User: Which surface does this nanobody cover on its target, a phosphopantetheine-binding protein from Gammaproteobacteria?

Target: LTSVVDRSESDQPQNPAEEILFEILNRLFTNMPIKLDSDFFDDLGGHSLLAAVLISNLRVHTEYSHLTIQNLYQARRVGAIAALM

Starting nanobody: EVQLVESGGGVVQPGGSLRLSCAASGSIFGVLLFAWYRQAPGKQRELVALILRDGETLSADSVKGRFTISRVNAKDTVYLQMNSLRPEDTALYYCYMVRWRGGDLEEYWGQGTLVTVSS

Structure prediction before any mutation:
Amino acid sequence: LTSVVDRSESDQPQNPAEEILFEILNRLFTNMPIKLDSDFFDDLGGHSLLAAVLISNLRVHTEYSHLTIQNLYQARRVGAIAALM
Amino acid sequence: EVQLVESGGGVVQPGGSLRLSCAASGSIFGVLLFAWYRQAPGKQRELVALILRDGETLSADSVKGRFTISRVNAKDTVYLQMNSLRPEDTALYYCYMVRWRGGDLEEYWGQGTLVTVSS
């Protein structure tokens, strides 16, 4: 139980980049718990189109315009994606 | 409110080339990407290539190096240049657009243009 609660608390966005990422992901993947260790592809069901939608949305924010689709494929996990932001 | 109209399909021999065009009418404010999909008889619709509003592209492995998606700046027209065509490229090709509007994703599909590669 503590491990589940720890994951819930540790999975809350803790900086502006994570807040933006979670906001977009929650709109793309409704009815799904989003966690920092979630795999965008295997856990959330992402694919090439959704990866492109995510990156295009993130690039609306100029501070994240460096992030590419390839970065997403290599990082895979939500926390790893956020670390590249 | 957005209409996508494809053109450029036809019959071509293996090794040939075709260029598909997709014209978007109406407002494309909030566009995130354009894409080309294709569907061969009895198969699932599959992504061929996409282009983000800022120009980054992605192509399916099956067409990489042979097909190029492009968009002219400030135009509502997207192209798919198809080179070195093979019989397995035979399909109905669809133009596709996604935009973000009021916190929602809106998807738009064209009616499709048929490409037949036949020896």

Expert: It covers a helical patch where the target's nonpolar L28, L49, A52, V53 and I69 lie alongside polar S56 and N57 and charged R27 and R59. Numbering is sequential along each chain, with no antibody scheme. All structures and outcomes here are computed, with no measurements behind them.

User: Does D54Y in CDR2 hold the target more firmly than the starting design does?

Expert: No, far less firmly, by prediction. D54 forms a salt bridge with target R59, and with tyrosine no reliable pose emerges. Losing the negative charge is a likely cause.

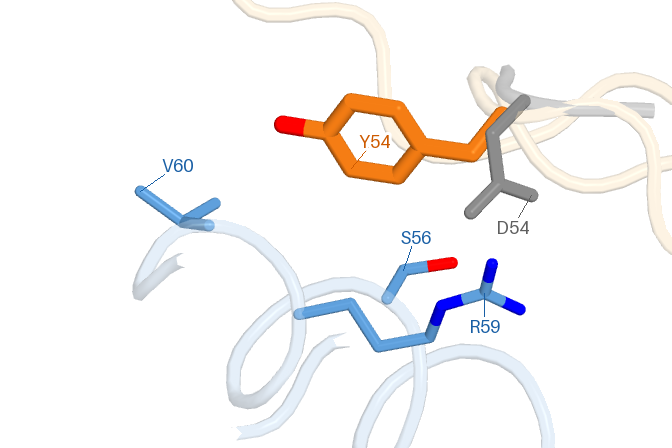
D54Y near target S56, R59 and V60, with the old side chain gray, the new one orange and target residues blue. These views use one predicted model apiece and draw its polar contacts as dashes; the text goes by what most predictions agree on, which may be fewer bonds.

User: Should R53S in CDR2 be considered a gain-of-binding mutation?

Expert: No, it is predicted to lose binding. R53 only grazes target S56 and V60, so its contacts do not explain why the serine variant cannot be placed with confidence.

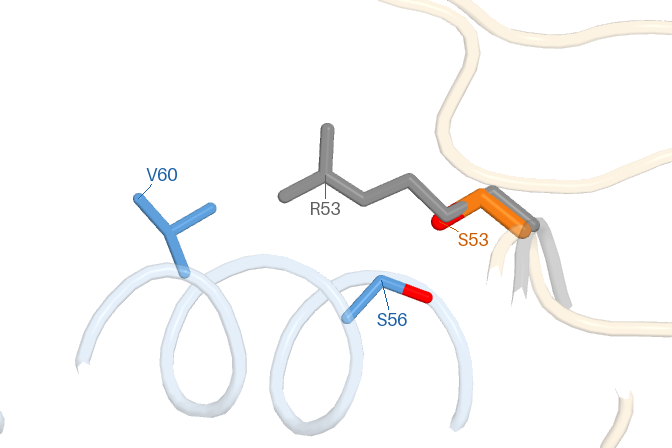
R53S beside target S56 and V60.

User: Does W100K in CDR3 lose affinity?

Expert: Yes, predicted affinity falls. Tryptophan rests against target R27 and N57, while lysine leaves the pose uncertain. It may miss the broad ring surface or be repelled by R27.

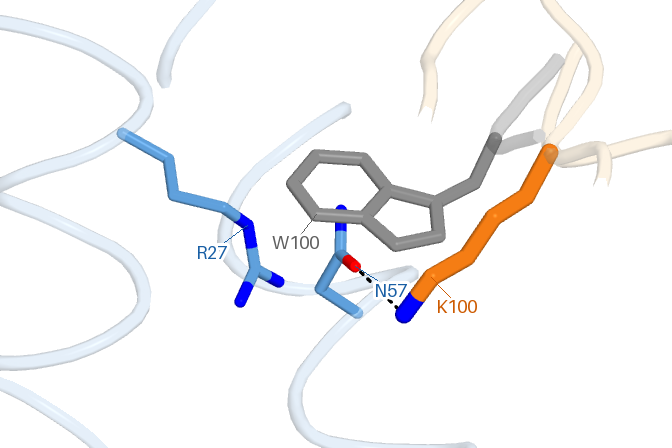
W100K with target R27 and N57.

User: Is L33V in CDR1 a help, a hindrance or neither?

Expert: A large predicted help, and it becomes the running best. Valine gives up leucine's contact with target L49 but keeps A52 and V53, while binder L52 gains target I55. The shorter side chain may let the binder settle more snugly against the helix.

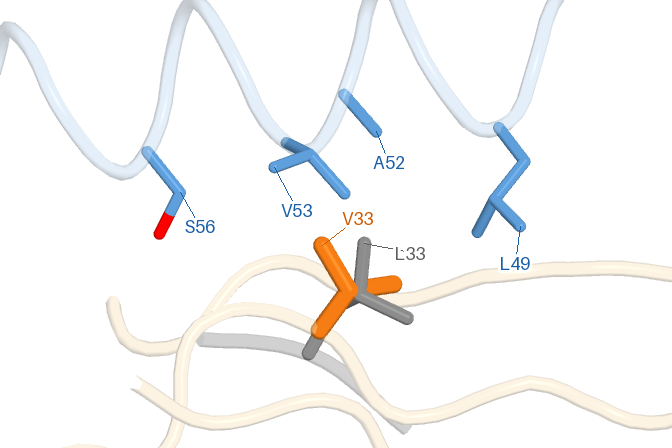
L33V among target L49, A52, V53 and S56.

User: What would you expect adding L50I in CDR2 to do to binding?

Expert: Probably strengthen it, so this trial's mutation is carried forward too. Isoleucine keeps target A52 and adds L49, perhaps because its branching fits this nonpolar spot better. Binder V98 also gains target V53, though binder E56 stops leaning on target I69.

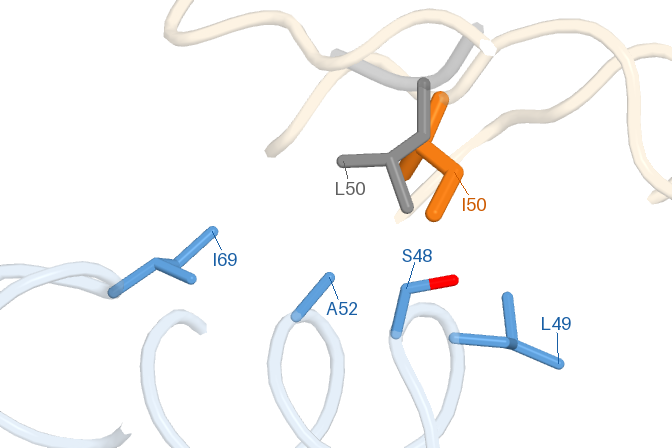
L50I with target S48, L49, A52 and I69.

User: Could V98M in CDR3 cost the binder some grip?

Expert: Yes, the modelled grip loosens sharply. Both side chains touch target V53, and binder E56 even regains target I69, so the contacts leave the drop unexplained. Methionine may be too long or flexible here.

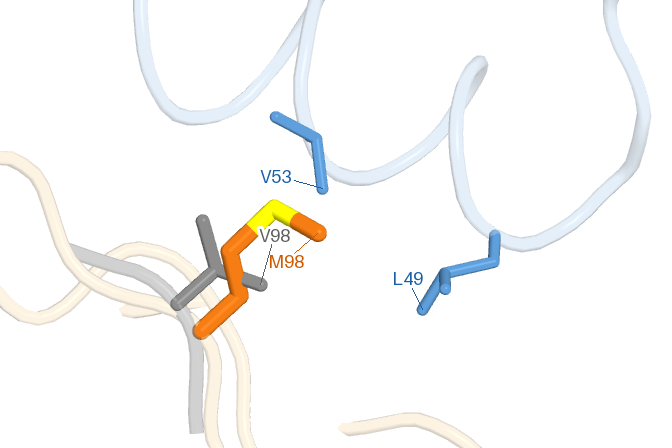
V98M beside target L49 and V53.

User: Does Y96V in CDR3 hold the target more firmly than the running best?

Expert: No, less firmly in the prediction. Tyrosine reaches target L49, whereas valine seems too short for any lasting contact. Binder Y37 picks up that leucine and binder L105 meets target V53, but binder W100 loses target N57.

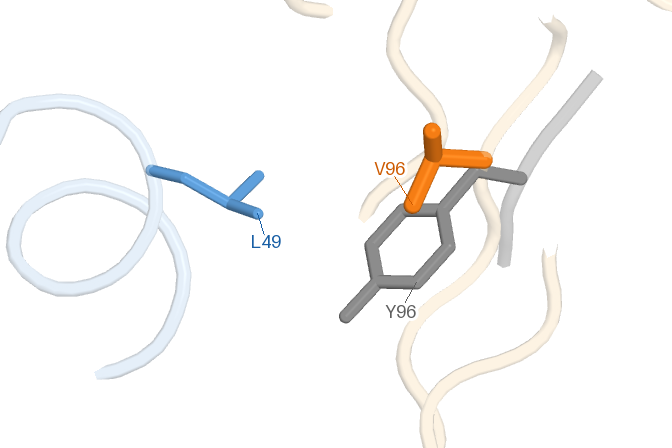
Y96V next to target L49.

User: Is L58S in CDR2 a gain-of-binding mutation?

Expert: No, the computed loss is large. Leucine covers target I69, while serine makes no stable contact, and binder I50 loses target L49. A small polar group probably leaves this hydrophobic spot uncovered.

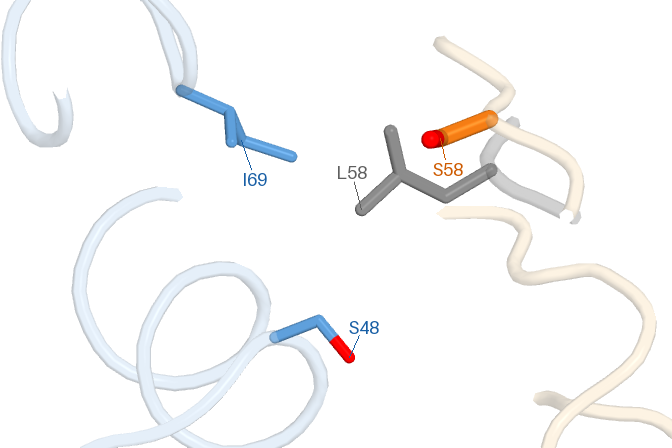
L58S with target S48 and I69.

User: Does the L52I variant, in CDR2, lose affinity?

Expert: Yes, modelled affinity drops. Leucine touches target A52, I55, S56 and I69; isoleucine keeps A52 and S56 but trades the others for R59. Binder E56 gains contacts with target T68 and I69, while binder I50, W100 and G103 each lose one. Moving the branch point seems to shift the wider interface.

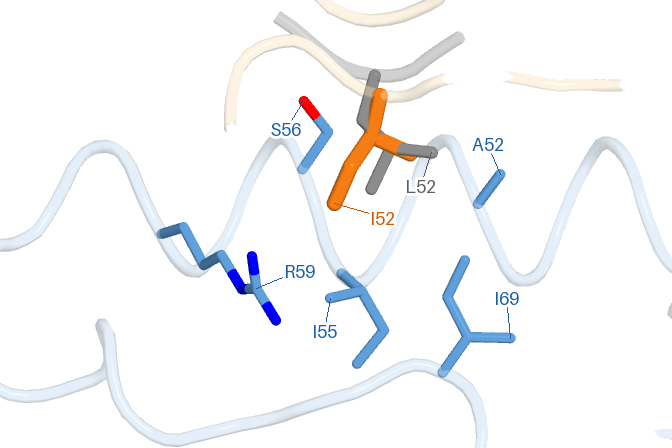
L52I among target A52, I55, S56, R59 and I69.

User: What is your verdict on D104Q in CDR3: help, hindrance or neither?

Expert: A predicted hindrance. Aspartate makes a salt bridge with target R27, while neutral glutamine finds no lasting partner, which suggests the charge matters. Packing also lapses between binder D54 and target R59, and between binder W100 and target N57.

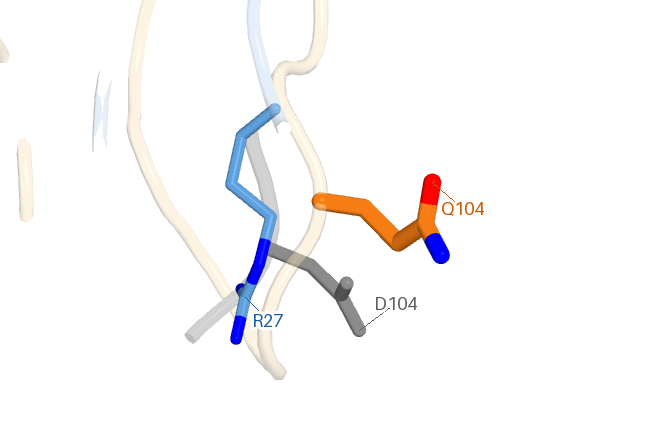
D104Q beside target R27.

User: What should I expect L52H in CDR2 to do to binding strength?

Expert: Probably weaken it greatly. Leucine's fit against target A52, I55, S56 and I69 gives way to an unreliable predicted pose. A polar, rigid ring likely suits this mostly nonpolar site poorly.

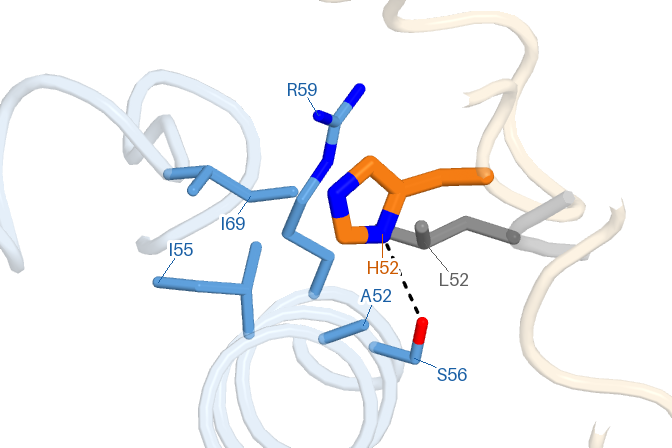
L52H with target A52, I55, S56, R59 and I69.

User: Could G103V in CDR3 cost some grip?

Expert: Yes, the predicted grip loosens. Glycine's backbone hydrogen-bonds to target R27, which valine merely brushes. The loop may need glycine's flexibility to present that bond.

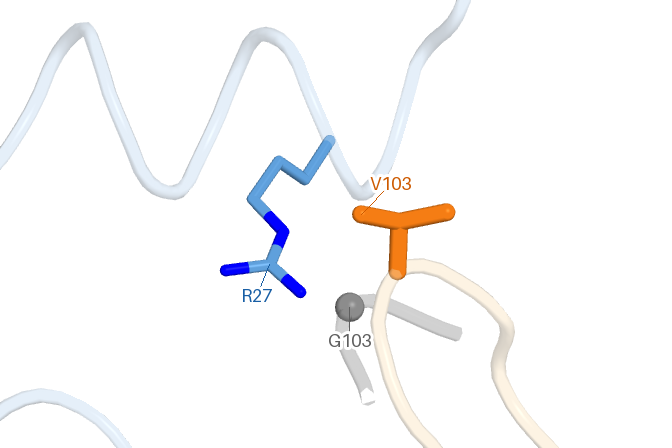
G103V near target R27, with the old binder laid onto the new pose.

User: Does V98Y in CDR3 leave the target more firmly bound than the running best does?

Expert: No, it is computed to bind far less firmly. Tyrosine keeps valine's contact with target V53 and adds L28, so lost contacts are no explanation. As with methionine, the extra bulk may be hard to accommodate.

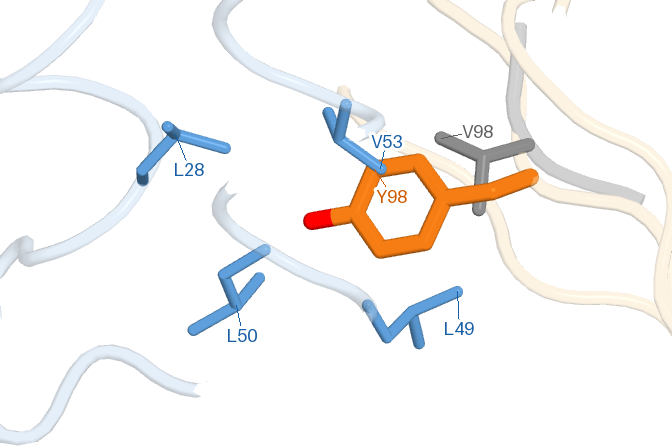
V98Y among the target's L28, L49, L50 and V53.

User: Should L105F in CDR3 count as a gain-of-binding mutation?

Expert: Yes, it gains predicted binding and joins the running best. Leucine touches only target L28, while phenylalanine spans I24, R27, L28 and V53, plausibly filling a broad hydrophobic hollow. Binder D104 now also presses against target R27, although binder G103 loses its hydrogen bond there.

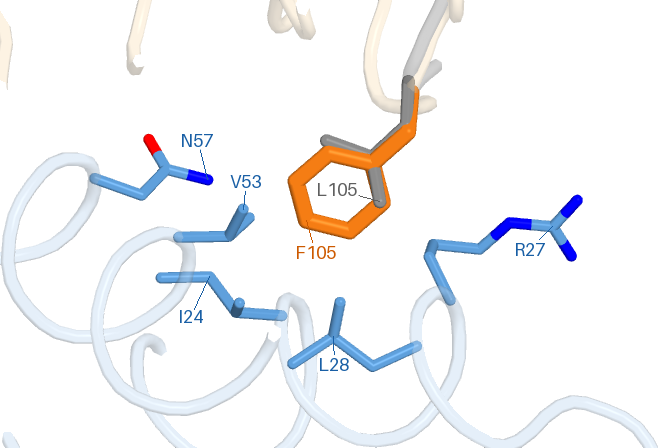
L105F with target I24, R27, L28, V53 and N57.

User: Does adding W100R in CDR3 lose affinity?

Expert: No, predicted affinity is about preserved, and the running best keeps tryptophan. Its ring lies against target E23, R27 and N57. Arginine instead forms a salt bridge with E23 and a hydrogen bond to N57, gains perhaps offset by the like charge of R27, against which binder D104 no longer packs.

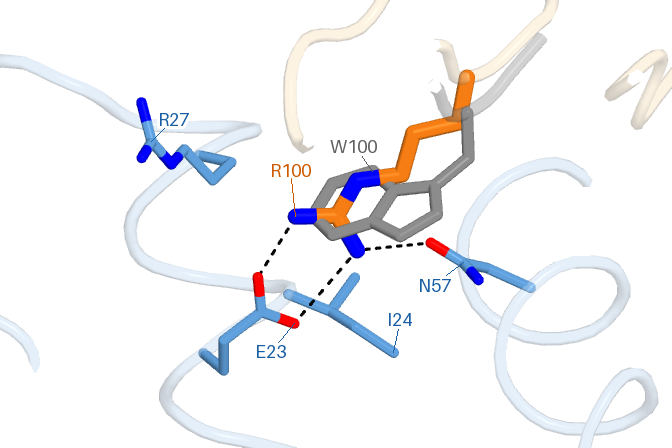
W100R near target E23, I24, R27 and N57.

User: Does F105A in CDR3 help, hinder or do neither?

Expert: It is predicted to hinder binding severely. The ring covering target I24, R27, L28 and V53 is gone, and no dependable pose remains. A methyl group presumably cannot fill that space.

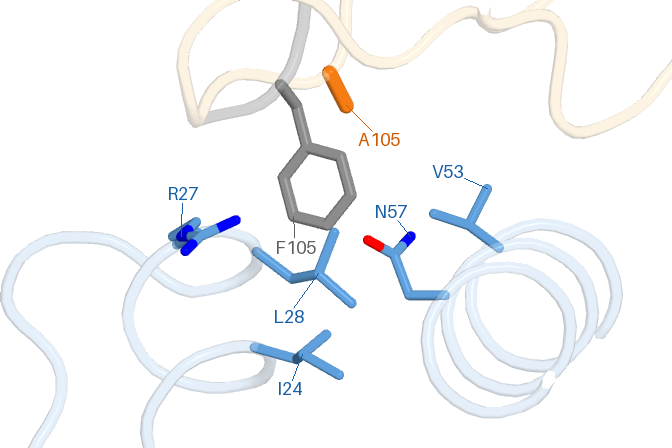
F105A with target I24, R27, L28, V53 and N57.

User: What would L32Y in CDR1 do to binding, if anything?

Expert: The expectation is much weaker binding. Leucine lies against target S56 and N57, and its backbone hydrogen-bonds to S56, which tyrosine hardly reaches. Binder I50 slips from target L49 to S48, and binder L52 and V98 lose contacts as V31 and E56 gain them. The larger ring may push the binder out of register.

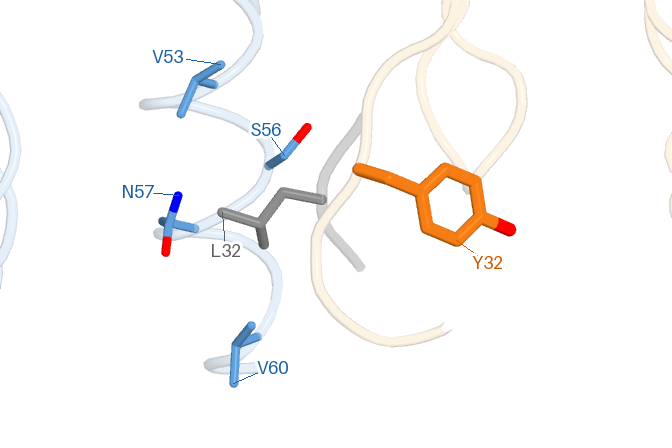
L32Y beside target V53, S56, N57 and V60.

User: Could V98L in CDR3 cost the binder some of its grip?

Expert: Yes, much of its predicted grip. Valine sits against target V53, whereas leucine yields no trustworthy pose. Together with methionine and tyrosine, this suggests a tight space suited to a small, beta-branched residue.

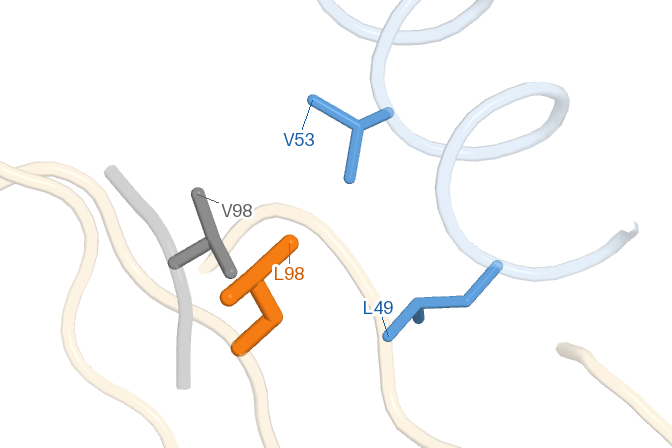
V98L next to target L49 and V53.

User: Which design is best overall?

Expert: The one carrying L33V, L50I and L105F. It is predicted to bind far better than the start, with a confidently modelled interface.

Final nanobody: EVQLVESGGGVVQPGGSLRLSCAASGSIFGVLVFAWYRQAPGKQRELVAIILRDGETLSADSVKGRFTISRVNAKDTVYLQMNSLRPEDTALYYCYMVRWRGGDFEEYWGQGTLVTVSS

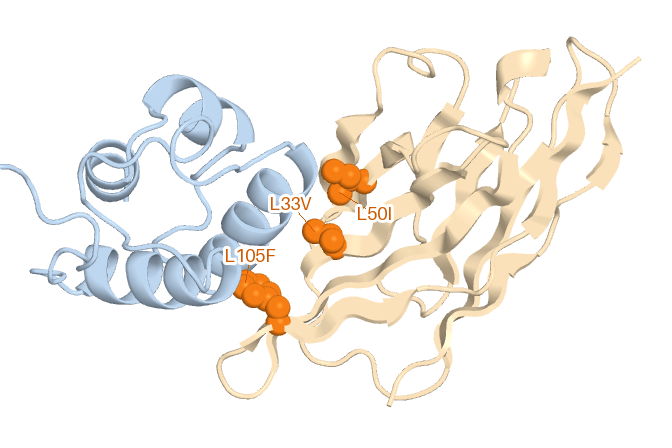
The whole final complex, with the target pale blue, the binder pale orange and the side chains from L33V, L50I and L105F as orange spheres.

User: What does this target want from a binder?

Expert: The predictions favor a closely fitted nonpolar core. Small valines suit binder positions 33 and 98 against target V53, while binder I50, L52, L58 and Y96 together cover target L49, A52, I55 and I69. Phenylalanine at binder position 105 suits the surface around target I24 and L28, and binder L32 fits against target S56 and N57.

Around that core, they favor acidic side chains facing the target's arginines: binder D54 and E56 at R59, and binder D104 at R27, though E56 is never varied. They also favor keeping binder R53 and G103, and accept tryptophan or arginine at position 100.

They disfavor enlarging binder positions 32 or 98, replacing leucine at 52 with isoleucine or histidine, shrinking 58, 96 or 105, removing the charge at 54 or 104, and placing lysine at 100.